Side chain changes in a nanobody against a bacterial DUF4160 protein

The surface covered by the binder comprised the target's N-terminal loop, the strand that follows it, and a helical stretch near the C-terminus. The target was a bacterial DUF4160 domain-containing protein, and the binder was a nanobody. Every structure and outcome described here was computed, not measured.

Target sequence: MPTVLYISGWRLFFYSNEGSEPIHIHAQKADMECKFWILSEEVDIKEAFSFNLSTSGRKEIRKIIFKNFDLIVDSWNAYFNK

Starting nanobody: QVQLVESGGGLVQAGGSLRLSCAASGSISRNNLMGWYRQAPGKQRELVAAILTKGTTAYADSVKGRFTISRDNAKNTVYLQMNSLKPGDTAVYYCNLVAFERGKSYEYWGQGTQVTVSS

Predicted structure:
Amino acid sequence: MPTVLYISGWRLFFYSNEGSEPIHIHAQKADMECKFWILSEEVDIKEAFSFNLSTSGRKEIRKIIFKNFDLIVDSWNAYFNK
Amino acid sequence: QVQLVESGGGLVQAGGSLRLSCAASGSISRNNLMGWYRQAPGKQRELVAAILTKGTTAYADSVKGRFTISRDNAKNTVYLQMNSLKPGDTAVYYCNLVAFERGKSYEYWGQGTQVTVSS
Repeated sequence: MPTVLYISGWRLFFYSNEGSEPIHIHAQKADMECKFWILSEEVDIKEAFSFNLSTSGRKEIRKIIFKNFDLIVDSWNAYFNK
Repeated sequence: QVQLVESGGGLVQAGGSLRLSCAASGSISRNNLMGWYRQAPGKQRELVAAILTKGTTAYADSVKGRFTISRDNAKNTVYLQMNSLKPGDTAVYYCNLVAFERGKSYEYWGQGTQVTVSS
């Protein structure tokens, strides 16, 4: 489970076996877990699922993903050789 | 096997500058993510800056505008230019490399270099 970035207590990562899925990012902080689909052409995200994700946690992780959008997209493509 | 060697840390007065370097050696993938993290006593390790082989960067909000990350791909070396240093920048700075290889990744860390900013 390669980590892409650690930011503000969030660990952003990919699973190595999910390269055939649409581009996405997993994130976890404390007992919060989530997955977001990355809509690279729209520069947007959609929540795939979450566990124990608070309202403030959701706002925080969404901001982090948008702030680091290009790095996340480029890391996915580099990791999965696309 | 990848080894990371940091240099450039030390003691500096507030308002000063330092330049950190981290040289990677060994079998390094063509595509990788290099960066700097820092950890102050009692705190979590946190991102300072990161840069992909192709040049895409990310910065922590607390250092944006003051720190600049760059890399020399021919030397597999990443640099962190730290300007306008504040006491709150005091930490151990760790070099990090994430090597991408056919849907696998390997993560490597340096031993860290101390940066101390006196007031």

Residues were numbered sequentially along each chain, without an antibody numbering scheme. At the start, the binder's framework lay along the target's strand, Val4 to Ile7, while CDR2 met the helix around Leu71 and Asp74, and CDR3 reached Pro2 and Tyr79.

The first design had phenylalanine in place of the binder's Ser105, a CDR3 residue resting on the target's Pro2 and Tyr79. Against the starting nanobody, it likely lost on binding. The ring kept both partners and reached the target's Phe14, so the contacts did not explain the loss.

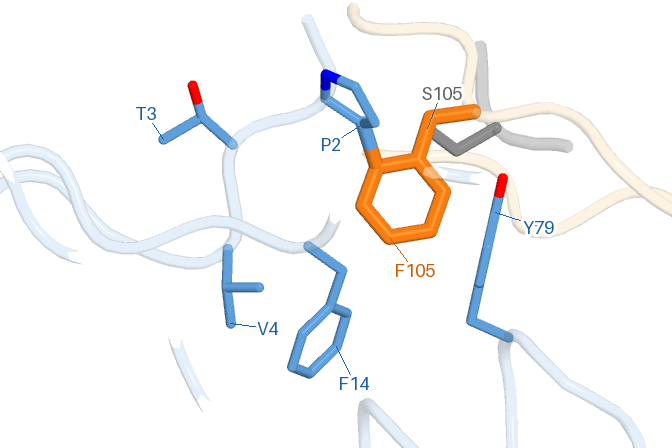
Phenylalanine (new, orange) in place of Ser105 (old, gray), with target residues in blue, including Pro2, Phe14 and Tyr79. Only one of the repeated predictions is pictured each time, with dashes for its possible hydrogen bonds; a bond that most other predictions lack is treated as absent in the text.

Next came valine in place of the binder's Leu33, which lay in CDR1 against the target's Val4. In predicted binding, the starting nanobody had a large advantage. The variant could not be placed reliably on the target, perhaps because valine was too short to fill this hydrophobic spot.

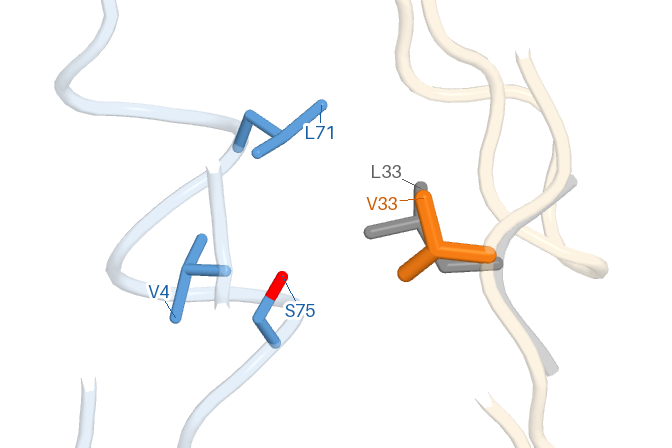
Valine in place of Leu33, with the target's Val4, Leu71 and Ser75.

Phenylalanine in place of the same Leu33 brought a ring to the contact with Val4. This change sharply lowered the predicted affinity, and again no dependable complex emerged. With both a smaller and a larger hydrophobic residue faring badly, the site seemed to require leucine's size and shape.

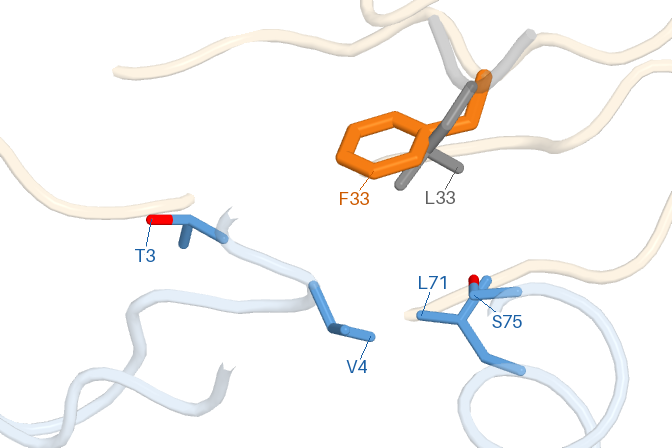
Phenylalanine in place of Leu33, with the target's Thr3, Val4, Leu71 and Ser75.

Leucine was then put in place of the binder's Glu107, in CDR3, which grazed the target's Thr3 and Tyr6. The variant showed essentially unchanged binding in the model and was not kept. Leucine only brushed Tyr6, suggesting that neither side chain contributed much in this setting.

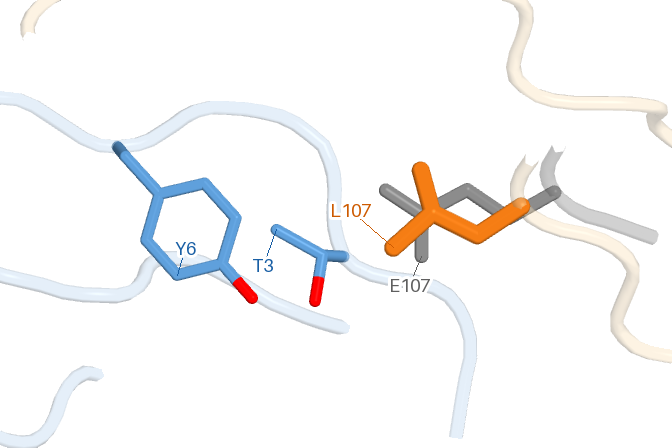
Leucine in place of Glu107, with the target's Thr3 and Tyr6.

One design combined serine in place of Thr56 with tyrosine in place of Phe100. The binder's Thr56, in CDR2, touched the target's Asp70 and Leu71 and hydrogen-bonded to Asp74, while Phe100, in CDR3, lay against Ala78 and Tyr79. The pair left the predicted hold looser than at the start. Tyrosine kept the ring's partners, and serine kept the hydrogen bond but lost Asp70. The binder's Leu52 and Ala58 also left the target's Leu71, and packing on Lys67 was lost, although contacts formed with Leu5 and Ala78. Poorer coverage of the helix may have been the cost, but neither change could be singled out.

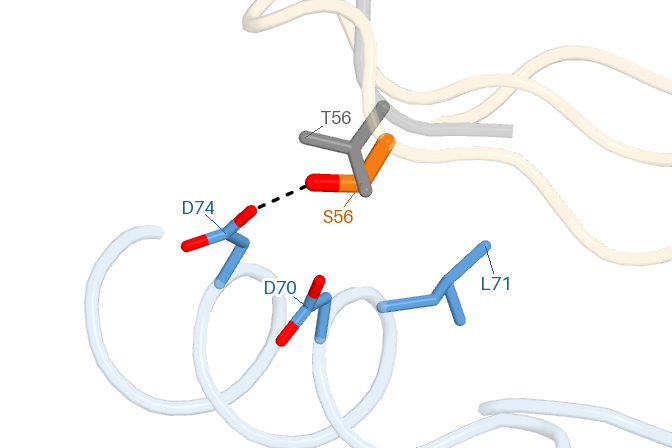
Serine in place of Thr56, with the target's Asp70, Leu71 and Asp74.

Tyrosine in place of Phe100 was also paired with arginine in place of Leu52, a CDR2 residue lying on the target's Leu71, Asp74 and Ser75. Against the starting nanobody, this design likely lost on binding by a wide margin. It had no convincing bound position. A long, charged side chain may have fitted poorly over Leu71, though its effect was not isolated.

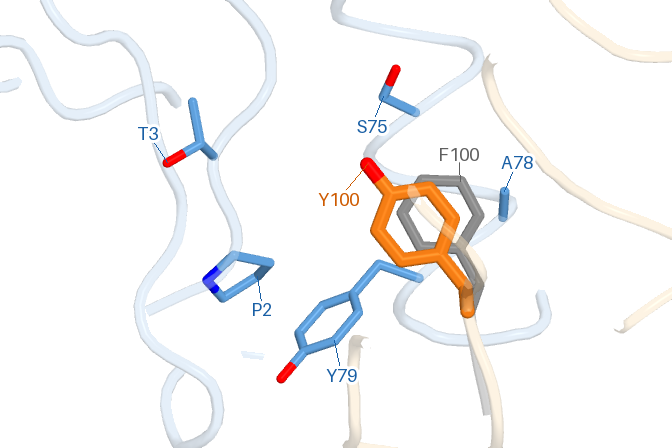
Tyrosine in place of Phe100, with the target's Pro2, Thr3, Ser75, Ala78 and Tyr79.

Serine in place of the binder's Lys104 shortened a CDR3 side chain that just reached the target's Tyr79. Here the predicted advantage went to the variant, which became the best design so far. Serine made no lasting target contact, so the interface offered no clear explanation.

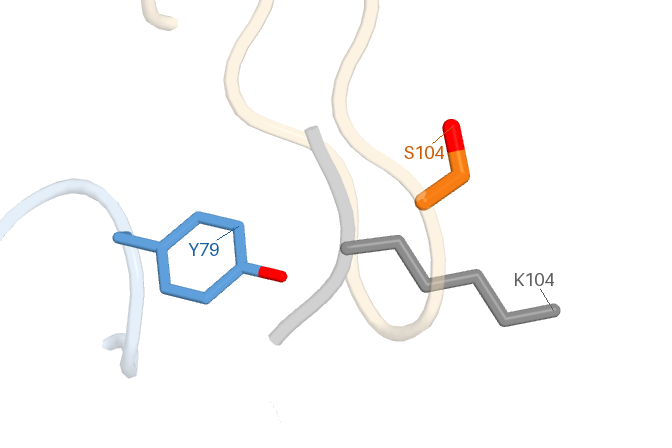
Serine in place of Lys104, with the target's Tyr79.

On that background, tyrosine in place of Phe100 was tried alone. The phenylalanine now sat among the target's Pro2, Ser75, Ala78 and Tyr79. The change raised the predicted affinity and was carried forward. Tyrosine kept all this packing and added a hydrogen bond to the backbone of the target's Thr3, while the binder's Ser104 gained a backbone hydrogen bond to Tyr79. The hydroxyl probably anchored the ring to the N-terminal loop. The earlier losses with tyrosine may therefore have reflected the accompanying changes or the different background.

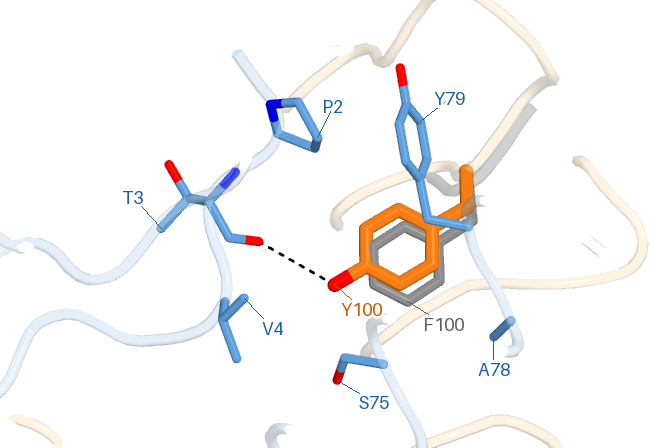
Tyrosine in place of Phe100, with the target's Pro2, Thr3, Val4, Ser75, Ala78 and Tyr79.

The next design had serine in place of Ala50 and lysine in place of Ser105. The binder's Ala50, in CDR2, skimmed the target's Leu5, and Ser105 rested on Pro2. The variant showed far poorer predicted binding than the best design so far, with no reliable complex. Both changes put more polar groups beside nonpolar target residues, and either could have been responsible.

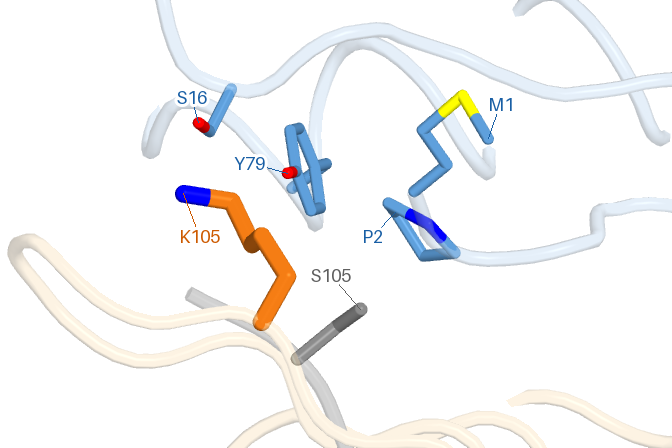
Lysine in place of Ser105, with the target's Met1, Pro2, Ser16 and Tyr79.

Isoleucine in place of Val98 came together with arginine in place of Gly103, both in CDR3. Valine had grazed the target's Thr3, and glycine its Ser16 and Tyr79. The pair left the modelled hold tighter, and this became the best design so far. Isoleucine packed against Thr3, arginine remained at the fringe, and the binder's Asn31 gained a hydrogen bond to the backbone of the target's Ala78. Isoleucine's extra carbon may have filled a gap, but the credit belonged to the pair.

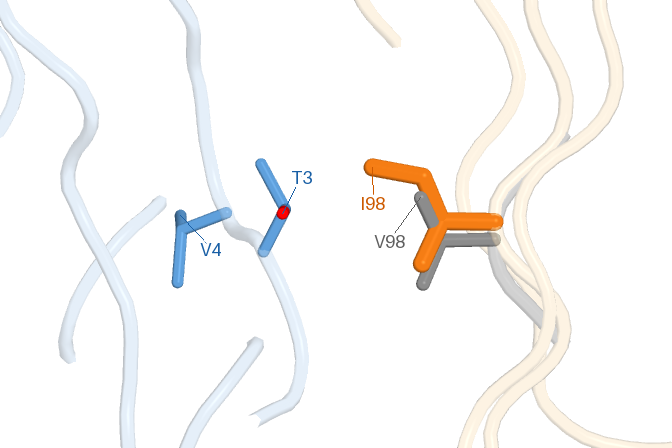
Isoleucine in place of Val98, with the target's Thr3 and Val4.

Lysine was then tried in place of Ile98, the binder residue packed against Thr3. Against the best design so far, it likely lost heavily on binding. Lysine reached both Thr3 and Val4, but the binder's Leu33 lost Val4, and the hydrogen bonds from Asn31 and Ser104 disappeared. Its length and charge probably disturbed the surrounding fit.

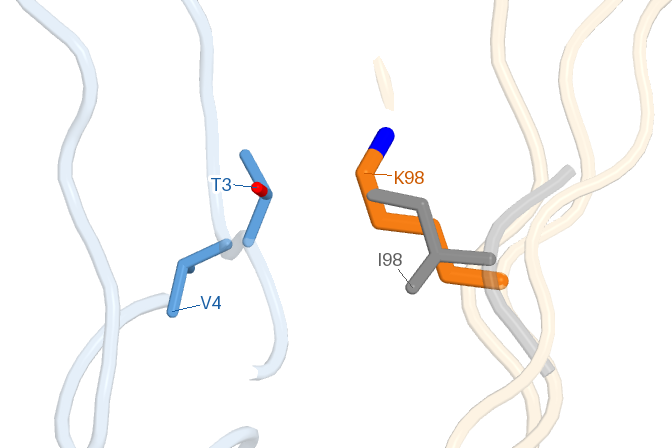
Lysine in place of Ile98, with the target's Thr3 and Val4.

Glycine in place of the binder's Ala58 removed a CDR2 methyl group that sat on the target's Leu71. The predicted advantage lay strongly with the best design so far. Glycine only brushed Asn68 and Leu71, so the change probably left a cavity and may have made the backbone more flexible.

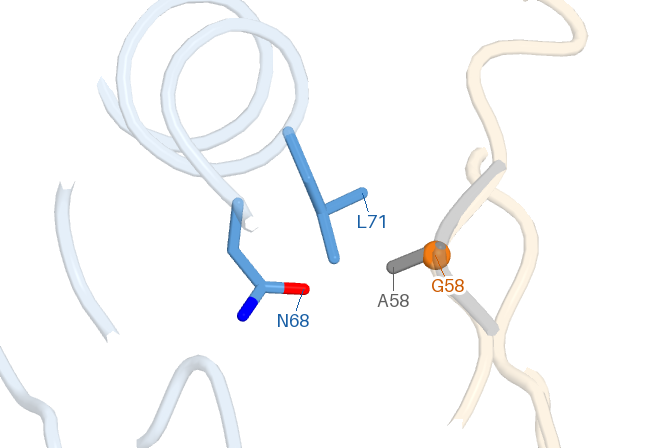
Glycine in place of Ala58, with the target's Asn68 and Leu71.

Glutamate in place of Ala58 put a larger, acidic side chain at the same contact with Leu71. It greatly lowered the predicted affinity, and the binder found no well-defined position. Taken with glycine, this suggested a snug, nonpolar space suited to a methyl group.

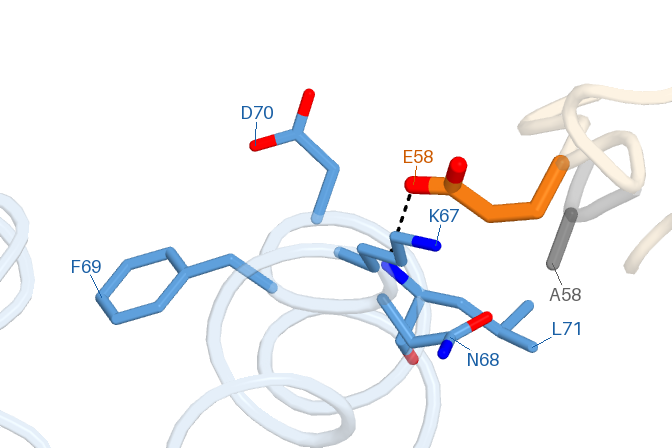
Glutamate in place of Ala58, with the target's Lys67 through Leu71.

Another design had histidine in place of the binder's Tyr100, which packed on the target's Pro2, Ser75 and Tyr79 and hydrogen-bonded to Thr3. It showed much poorer computed binding than the best design so far. Histidine kept Ser75 and Tyr79 but lost Pro2 and Thr3, and the binder's Asn31, Leu33 and Leu52 also lost contacts. The smaller ring apparently could not bridge the helix and the N-terminal loop.

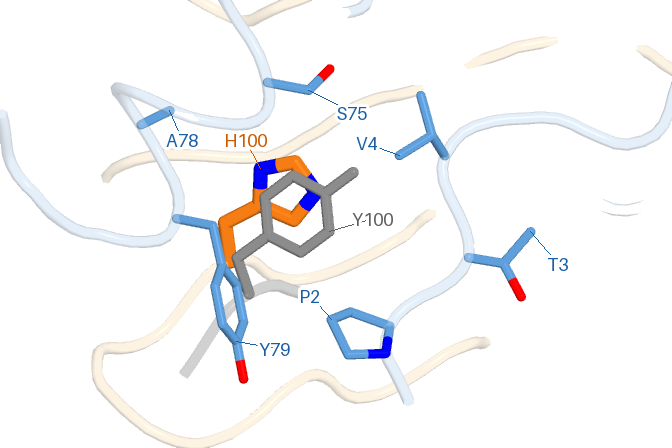
Histidine in place of Tyr100, with the target's Pro2, Thr3, Ser75 and Tyr79.

Glutamate in place of Thr56 was combined with leucine in place of Glu101. The threonine lay on the target's Asp70, Leu71 and Asp74, hydrogen-bonding to the last, while Glu101, in CDR3, hardly reached Tyr79. The pair left the predicted hold far looser, with no trustworthy complex. Repulsion between Glu56 and the target's aspartates was a plausible cause, but was not tested alone.

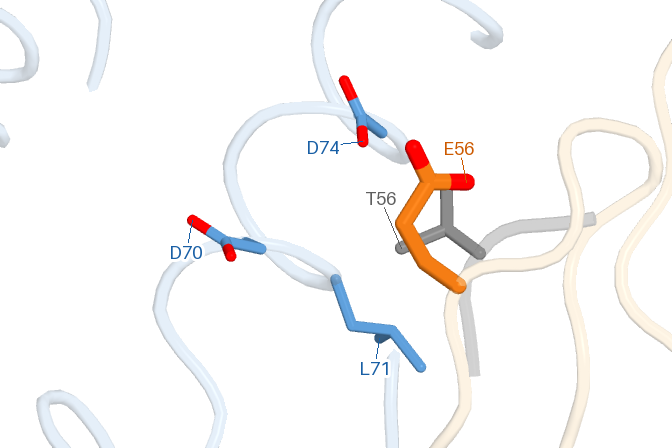
Glutamate in place of Thr56, with the target's Asp70, Leu71 and Asp74.

Phenylalanine in place of the binder's Tyr100 removed the hydroxyl from the ring that linked Pro2 and Thr3 with Ser75 and Tyr79. Against the best design so far, it likely lost by a large margin on binding. The ring now touched only Ala78 and Tyr79, the Thr3 hydrogen bond was gone, and so was the one from the binder's Asn31 to Ala78. This supported the inference that the hydroxyl held the ring in position.

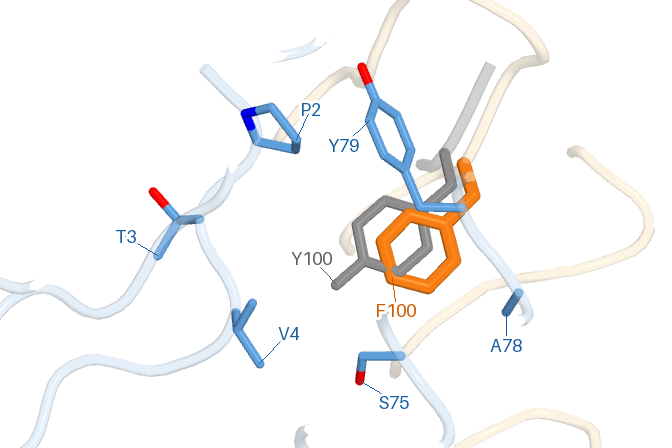
Phenylalanine in place of Tyr100, with the target's Pro2, Thr3, Ser75, Ala78 and Tyr79.

The best design overall carried Ile98, Tyr100, Arg103 and Ser104, all in CDR3. It was predicted to bind far better than the starting nanobody, with a confidently modelled interface.

Final nanobody: QVQLVESGGGLVQAGGSLRLSCAASGSISRNNLMGWYRQAPGKQRELVAAILTKGTTAYADSVKGRFTISRDNAKNTVYLQMNSLKPGDTAVYYCNLIAYERRSSYEYWGQGTQVTVSS

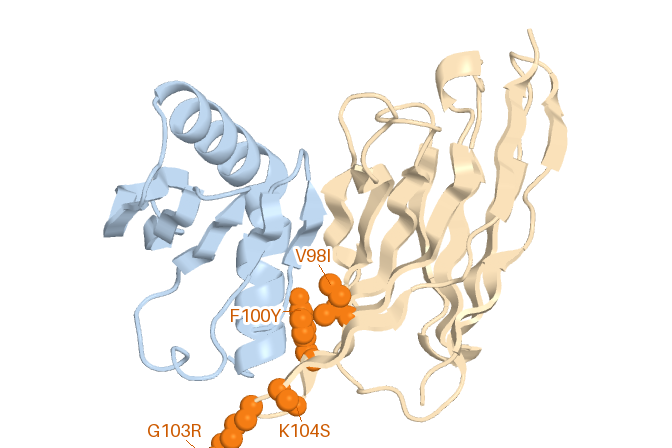
The final complex, with the target pale blue, the binder pale orange and the changed side chains as orange spheres.

For this target, the predictions favored tyrosine at binder position 100, packed among Pro2, Ser75 and Tyr79 and hydrogen-bonded to the Thr3 backbone. They also favored closely fitted nonpolar side chains: leucine at 33 against Val4, alanine at 58 against Leu71, and isoleucine at 98 against Thr3, the last gained together with Arg103. Serine was preferred at 104 and 105.

The best design also retained Leu52 and Thr56 on the helix, salt bridges from Lys54 to the target's Asp74 and from Asp61 to its Lys67, and framework residues Tyr37, Leu47 and Trp109 along the strand, although none of these was changed alone. The predictions argued against resizing positions 33 and 58, placing charge at 58 or 98, and swapping Tyr100 for histidine or phenylalanine. Less certainly, they disfavored arginine at 52 and an acid at 56, beside the target's aspartates.